# Changing a nanobody against a DUF4325 domain-containing protein

The binder covers a mostly helical surface, edged by a short strand and a loop, on a DUF4325 domain-containing protein from Nitrosomonadales. Nothing here is measured in a lab: structures and outcomes alike come from a prediction model.

Target: MFTYQIKIADSDLASRQAAALLCAQIERRVLAGEKVAIDLSAVFSISESYADELFGVLALRYGLEWLTDHVALHNLKPFVFRAIADAIRQRLSSRSPSTPDIALLAARKALKQRQSRNI

Starting nanobody: EVQLVESGGGLVRAGGSLRLSCAASLRPFYLLLVLIGWFRQDPGKEREFVAAIDWRDGTTSYPDSVKGRFTISKDNARNAVYLQMNNLKPEDTAVYYCAVISPFTDDPNDVLYWGQGTQVTVSS

Structure prediction before any mutation:
Amino acid sequence: MFTYQIKIADSDLASRQAAALLCAQIERRVLAGEKVAIDLSAVFSISESYADELFGVLALRYGLEWLTDHVALHNLKPFVFRAIADAIRQRLSSRSPSTPDIALLAARKALKQRQSRNI
Amino acid sequence: EVQLVESGGGLVRAGGSLRLSCAASLRPFYLLLVLIGWFRQDPGKEREFVAAIDWRDGTTSYPDSVKGRFTISKDNARNAVYLQMNNLKPEDTAVYYCAVISPFTDDPNDVLYWGQGTQVTVSS
């Protein structure tokens, strides 16, 4: 399986338009049968709107399991991790009444992927 | 702000046992996403992955060098992670660090938060 590599050059991620373009790119790559790896080593800050438009939207559309299966995030700084996690949480809490089971299922399935990565 | 506080290090003879503790201050939702684990480092060497536990369901992972000798566990009430180290060898001598490992990563060395470290010394 091919993993498409993206290195984010910007230190401050704030444009909803840029987030939406990257979201669409990730969707196209996964549809083509690829995974996506994003290098965030240069990223110092991310706005709530950027995190929502990219990670919140992907979590809402496909669930956390899909996100952990197809998207890897490398070199996260703690603030960037928290913003991404908060965006995911907000969108998962706003899904239909059956949505709470998705978070539990995704956590269980993500573990199987981490075990695979450690081998 | 996240804090990781290690304790339980010390001096022990080869063949002995130690139990390390790590108290983590993390929001409950973040705990559902991450692994918490242990790394160790000898002077002049890179940090080596030792153990990790998925906070939600308790699944564990270890490198071959410590399998069967070390056990990681958690205590939900205390937000604490433990490393039980049995049959210790002189080569286990190192500074041991508690770590929060990034979600969505395929590299356990992709660490978000480090503890301060606790010394473990195994005498022959």

Numbering is sequential along each chain, with no antibody scheme. Residues are the binder's unless assigned to the target, and CDR1, CDR2 and CDR3 are its binding loops. Each variant is compared with the parent, the best design so far.

## P108Q and L112W

What do P108Q and L112W do in CDR3?

Result: Computed binding goes down. In the parent, L112 rests against target L76 and F81, while P108 has no lasting contact. The variant cannot be placed reliably. Tryptophan may be too bulky, but the changes are not separated.

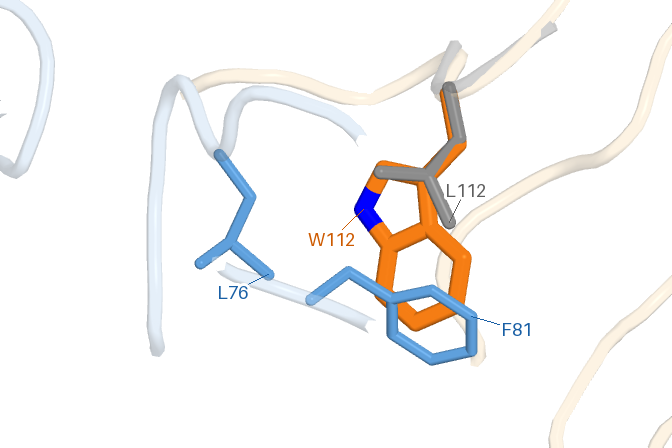
L112W on the parent's pose near target L76 and F81, with the old side chain gray, the new one orange and target residues blue. The close-ups each come from a single predicted structure, whose polar contacts are dashed; only those that persist from model to model count as bonds in the text.

## R56I

How does R56I in CDR2 fare?

Result: The variant is less likely to bind, by the model, and its pose is uncertain. R56 has no stable target contact in the parent, so contacts do not explain the loss.

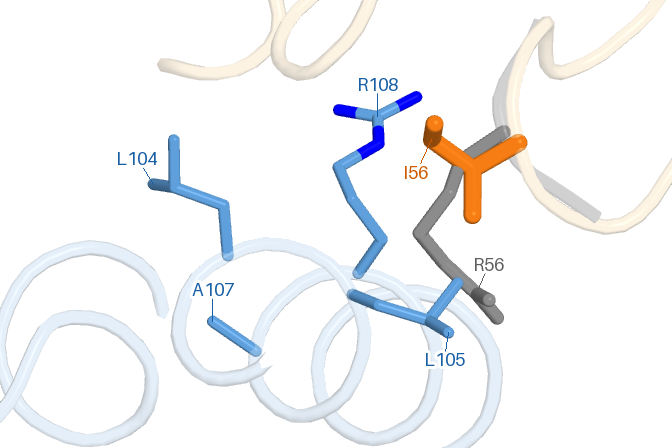
R56I with target L104, L105, A107 and R108.

## F29W and T105Y

What happens with F29W in CDR1 and T105Y in CDR3?

Result: Predicted binding falls. F29 lies against target R89, and T105 grazes target L73 and H74. Either larger replacement could crowd the interface, but no dependable pose shows this.

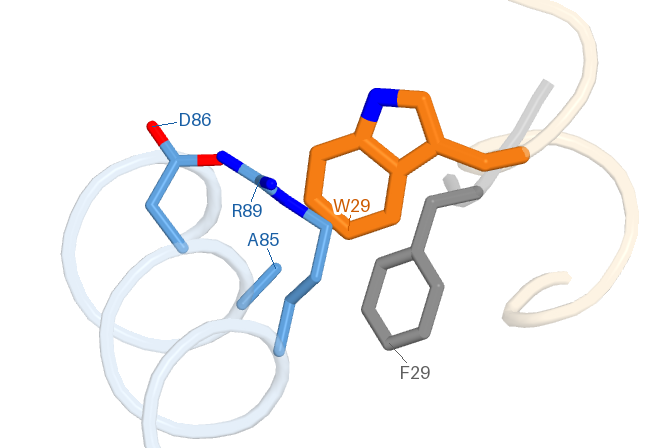
F29W on the parent's pose near target A85, D86 and R89.

## S61M and Y113V

What follows from S61M in CDR2 and Y113V in CDR3?

Result: The model rates binding as less likely and settles on no pose. S61 has no regular contact, whereas Y113 touches target P78 and hydrogen-bonds to target R82. Valine lacks the ring and hydroxyl, a plausible cause.

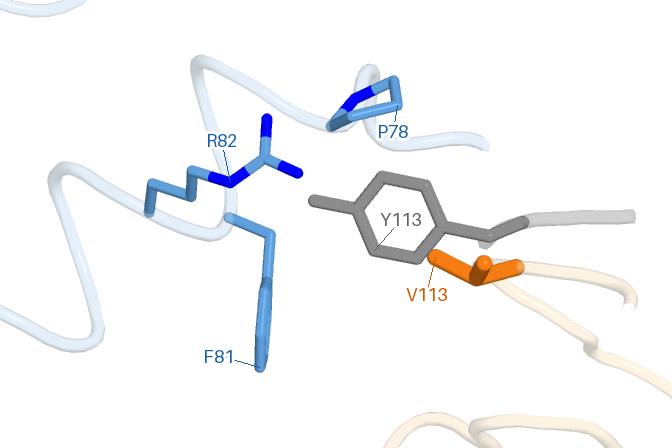
Y113V with target P78, F81 and R82.

## Y30L and D106E

How do Y30L in CDR1 and D106E in CDR3 compare with the parent?

Result: Computed binding drops, and placement is unreliable. Y30 covers target F81, R82 and A85 and hydrogen-bonds to target D86, a bond leucine's side chain cannot make. D106 only brushes target H74, though its change may also matter.

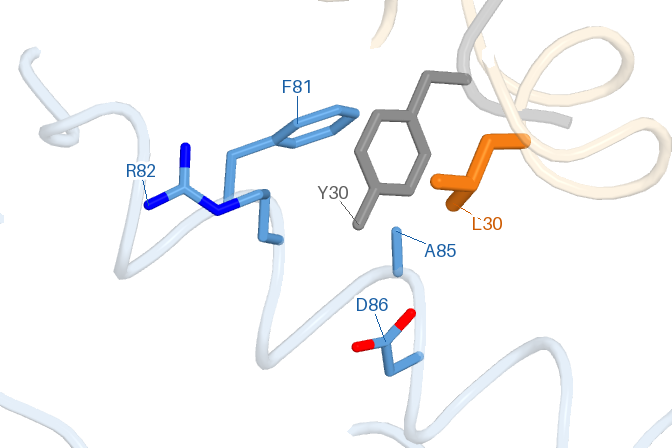
Y30L with target F81, R82, A85 and D86.

## F104L and Y113D

What is the effect of F104L and Y113D in CDR3?

Result: This pair is less likely to bind, by the model. F104 nestles against target T68 and L73 and forms a backbone hydrogen bond with the latter, while Y113 engages target P78 and R82. Losing either ring could explain the uncertain pose.

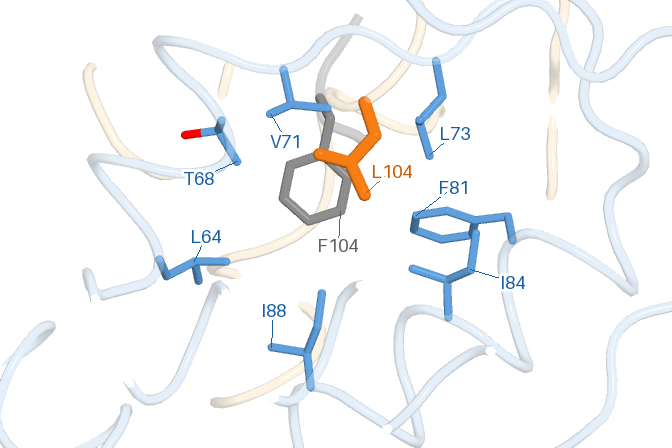
F104L with target residues including T68, L73 and F81.

## L33P

What does L33P do in CDR1?

Result: Modelled binding goes down, with no trustworthy pose. L33 sits on a hydrophobic patch of target L64, F81 and A85. Proline has less reach and restricts the backbone, so it may spoil the fit or the loop's shape.

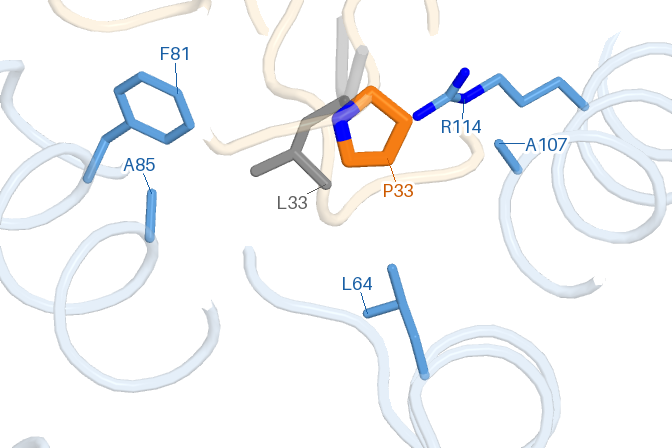
L33P on the parent's pose with target residues including L64, F81 and A85.

## L112G

How does L112G in CDR3 turn out?

Result: Binding becomes less likely in the model, and the pose is unresolved. Glycine removes the side chain that meets target L76 and F81, suggesting that this hydrophobic contact matters. The starting design remains the parent.

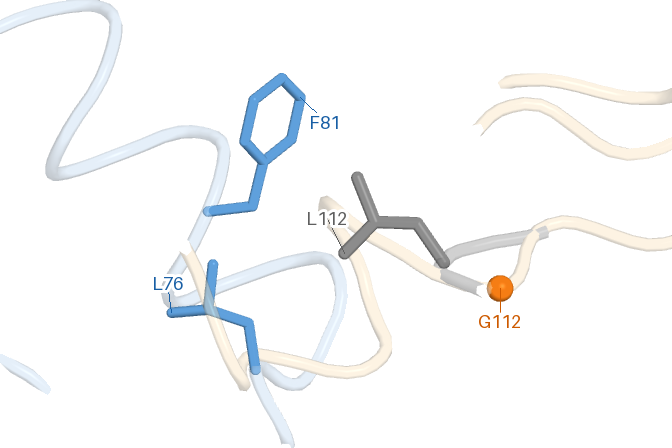
L112G on the parent's pose near target L76 and F81.

## V34I

What happens with V34I in CDR1?

Result: Computed binding is about the same. The pose shifts, but isoleucine touches target F81 just as valine does, so the extra carbon appears tolerated. The change is not kept.

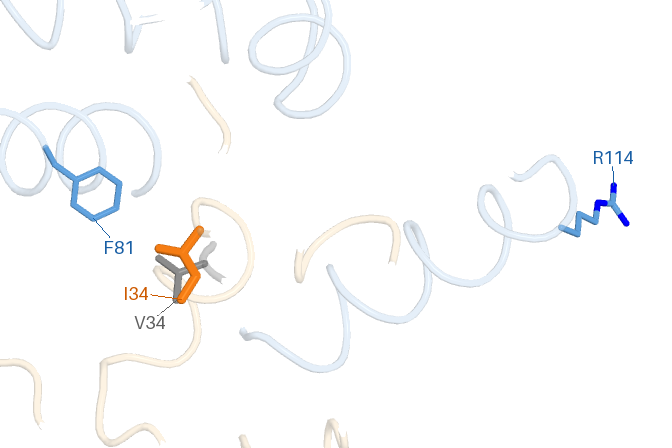
V34I with target F81 and R114.

## D57K

What does D57K do in CDR2?

Result: The variant is far more likely to bind, by the model. D57 has no persistent contact, but in a shifted pose K57 forms a salt bridge with target D69. Reversing the charge probably suits this acidic edge of the site. The variant becomes the parent.

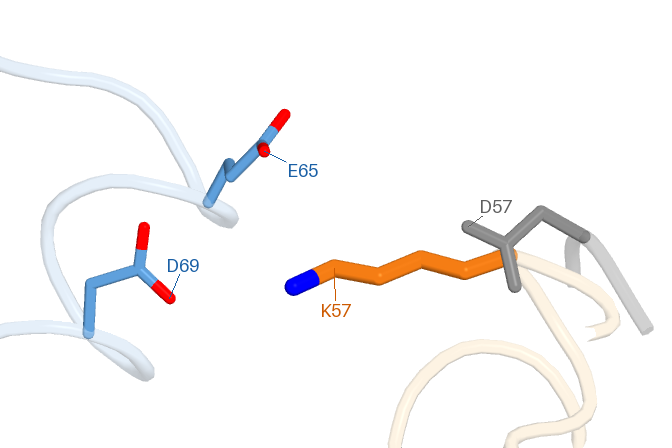
D57K near target E65 and D69, with the old binder laid onto the new pose.

## Y30H and D110E

How do Y30H in CDR1 and D110E in CDR3 fare?

Result: Computed binding goes up. H30 keeps tyrosine's hydrogen bond to target D86 and contact with A85, but not with R82. E110 retains aspartate's bond to the backbone of target N75 and, perhaps through its longer reach, also touches and hydrogen-bonds to target H74. Elsewhere, F104 loses contact with target A72. Neither change can be credited alone, and both carry forward.

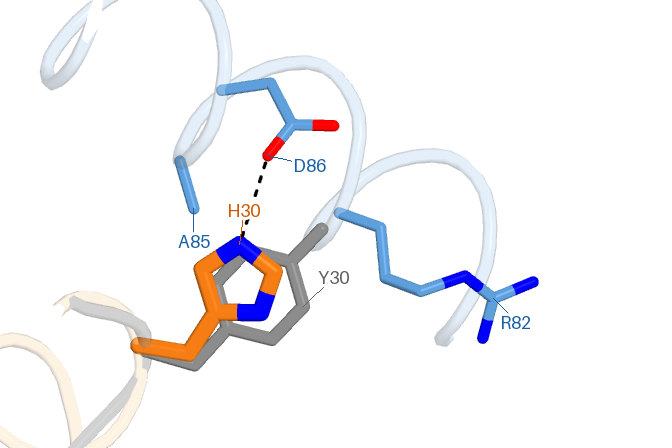
Y30H near target R82, A85 and D86, with the old binder laid onto the new pose.

## F29L and Y113N

What follows from F29L in CDR1 and Y113N in CDR3?

Result: Predicted binding falls sharply. F29 meets target I88 and R89, and Y113 meets target P78 and R82, but neither smaller replacement holds a contact. The pose moves, and a new contact between F104 and target I88 evidently does not compensate.

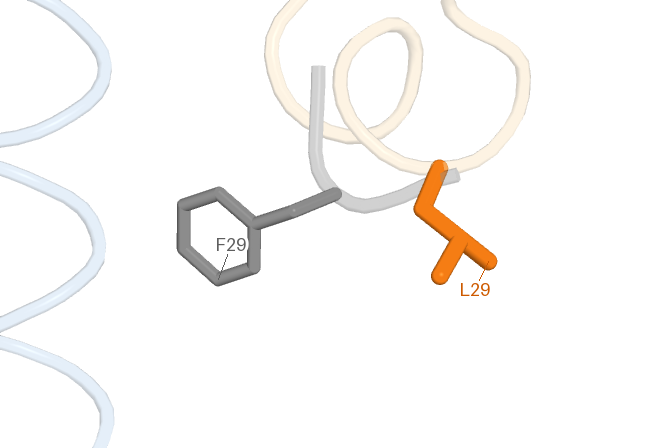
F29L, with the old binder laid onto the new pose and no target residue near enough to draw.

## F104P and L112P

What do F104P and L112P do in CDR3?

Result: The model finds binding far less likely and gives no reliable pose. F104 now contacts target L67, T68, L73 and F81 in the parent, and L112 contacts target L76 and F81. Prolines would shrink both hydrophobic contacts, and P104 has no backbone NH to offer the target strand.

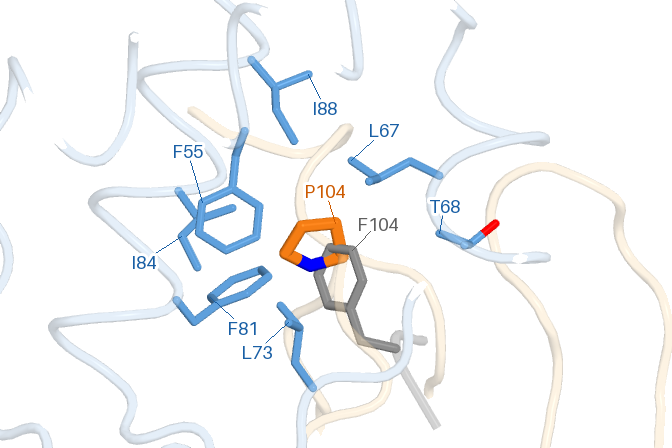
F104P on the parent's pose with target residues including L67, T68, L73 and F81.

## F104V

How does F104V in CDR3 compare?

Result: Computed binding goes down steeply. The pose shifts, the backbone bond to target L73 disappears, and valine only skims target V71, A72 and L73. Hydrophobic character without phenylalanine's size seems insufficient.

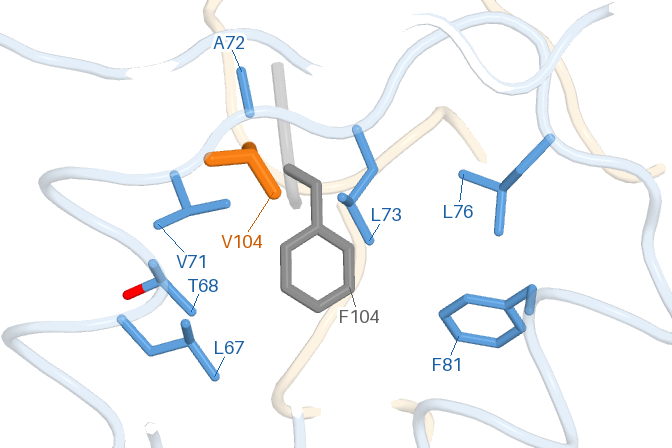
F104V with target residues including V71, A72, L73 and F81.

## Y113Q

What is the effect of Y113Q in CDR3?

Result: The variant is much less likely to bind, by the model. Glutamine can form hydrogen bonds, yet keeps neither tyrosine's bond to target R82 nor its contact with P78. This lone change suggests that the ring provides the necessary surface and positioning.

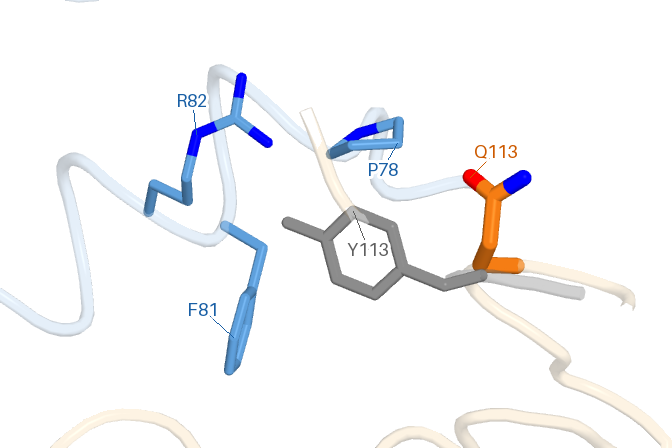
Y113Q with target P78, F81 and R82.

## F104E

What happens with F104E in CDR3?

Result: Modelled binding drops a long way, and the pose is uncertain. Glutamate would put a charge where the ring meets target L67, L73 and F81, probably a costly place to bury one.

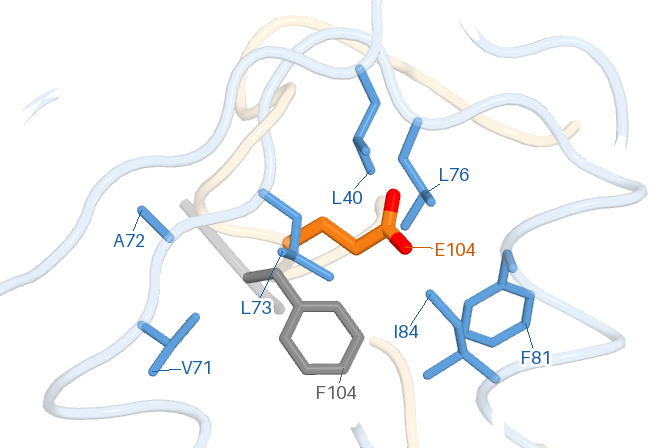
F104E on the parent's pose with target residues including L73, L76 and F81.

## L35K and K57R

How do L35K in CDR1 and K57R in CDR2 turn out?

Result: Binding is more likely, by the model. Position 35 has no lasting target contact either way. K57 only grazes target E65 and D69 in this parent, whereas R57 forms salt bridges with both and hydrogen-bonds to target T68. Elsewhere, F29 gains contact with target L92, H30 with target F81, and P103 with target L76. Arginine's broad charged group is the likelier cause, though it is not tested alone. Both changes are kept.

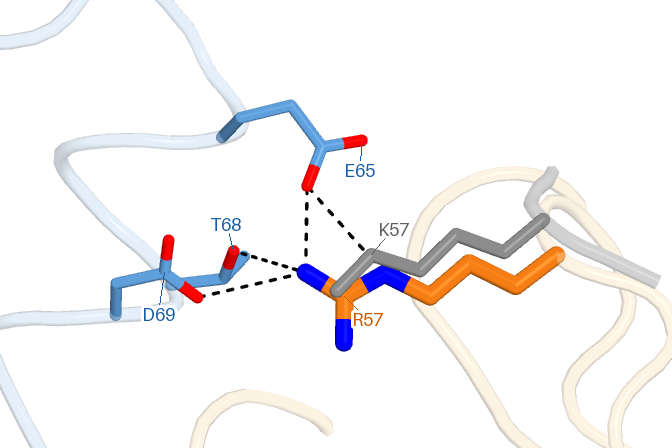
K57R with target E65, T68 and D69.

## P103S

What does P103S do in CDR3?

Result: Computed binding rises. Proline rests on target L76 and F81, while serine merely brushes target T68, so its own contacts do not explain the gain. A freer loop may let other residues settle: S102 now meets target F81, and L32 meets target L64. Meanwhile, H30 loses target F81, F104 loses target A72, L112 loses target P78, and R27 nears the like-charged target R89. The change is kept.

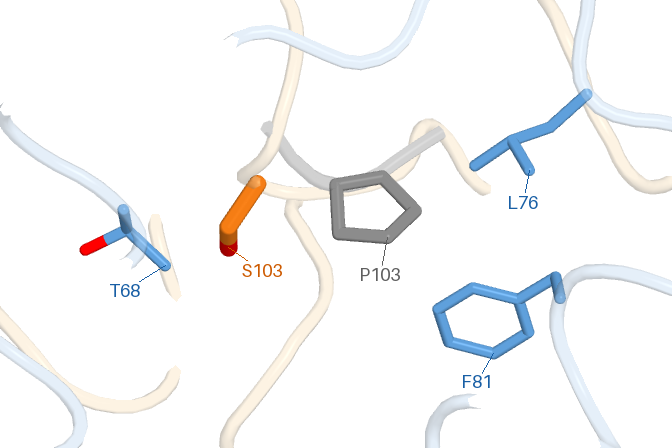
P103S with target T68, L76 and F81.

## The final design

The best design carries Y30H, L35K, D57R, P103S and D110E. By the model, it is far more likely to bind than the start, and its interface is predicted with confidence.

Final nanobody: EVQLVESGGGLVRAGGSLRLSCAASLRPFHLLLVKIGWFRQDPGKEREFVAAIDWRRGTTSYPDSVKGRFTISKDNARNAVYLQMNNLKPEDTAVYYCAVISSFTDDPNEVLYWGQGTQVTVSS

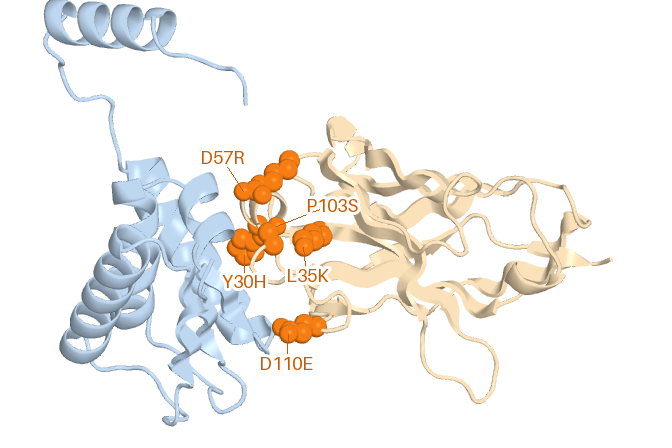
The final complex, with the target pale blue, the binder pale orange and side chains that differ from the start as orange spheres.

## What this target wants

The predictions favor hydrophobic side chains over the site's center: L33, V34 and L112 around target F81, and the large ring of F104 against target L67, T68 and L73, with its backbone bonded to the strand. Tyrosine at 113 suits target P78 and R82. F29 covers target I88, R89 and L92, though it is never changed alone.

At the rim, they favor positive charge facing target E65 and D69, supplied by R57 and, in the final pose, R56. They also favor hydrogen-bonding partners for target D86 (H30) and for target H74 and N75 (E110), and serine over proline at 103.

The model argues against smaller or charged residues at 104, losing the ring at 113, glycine at 112, proline at 33, isoleucine at 56 and a return to aspartate at 57.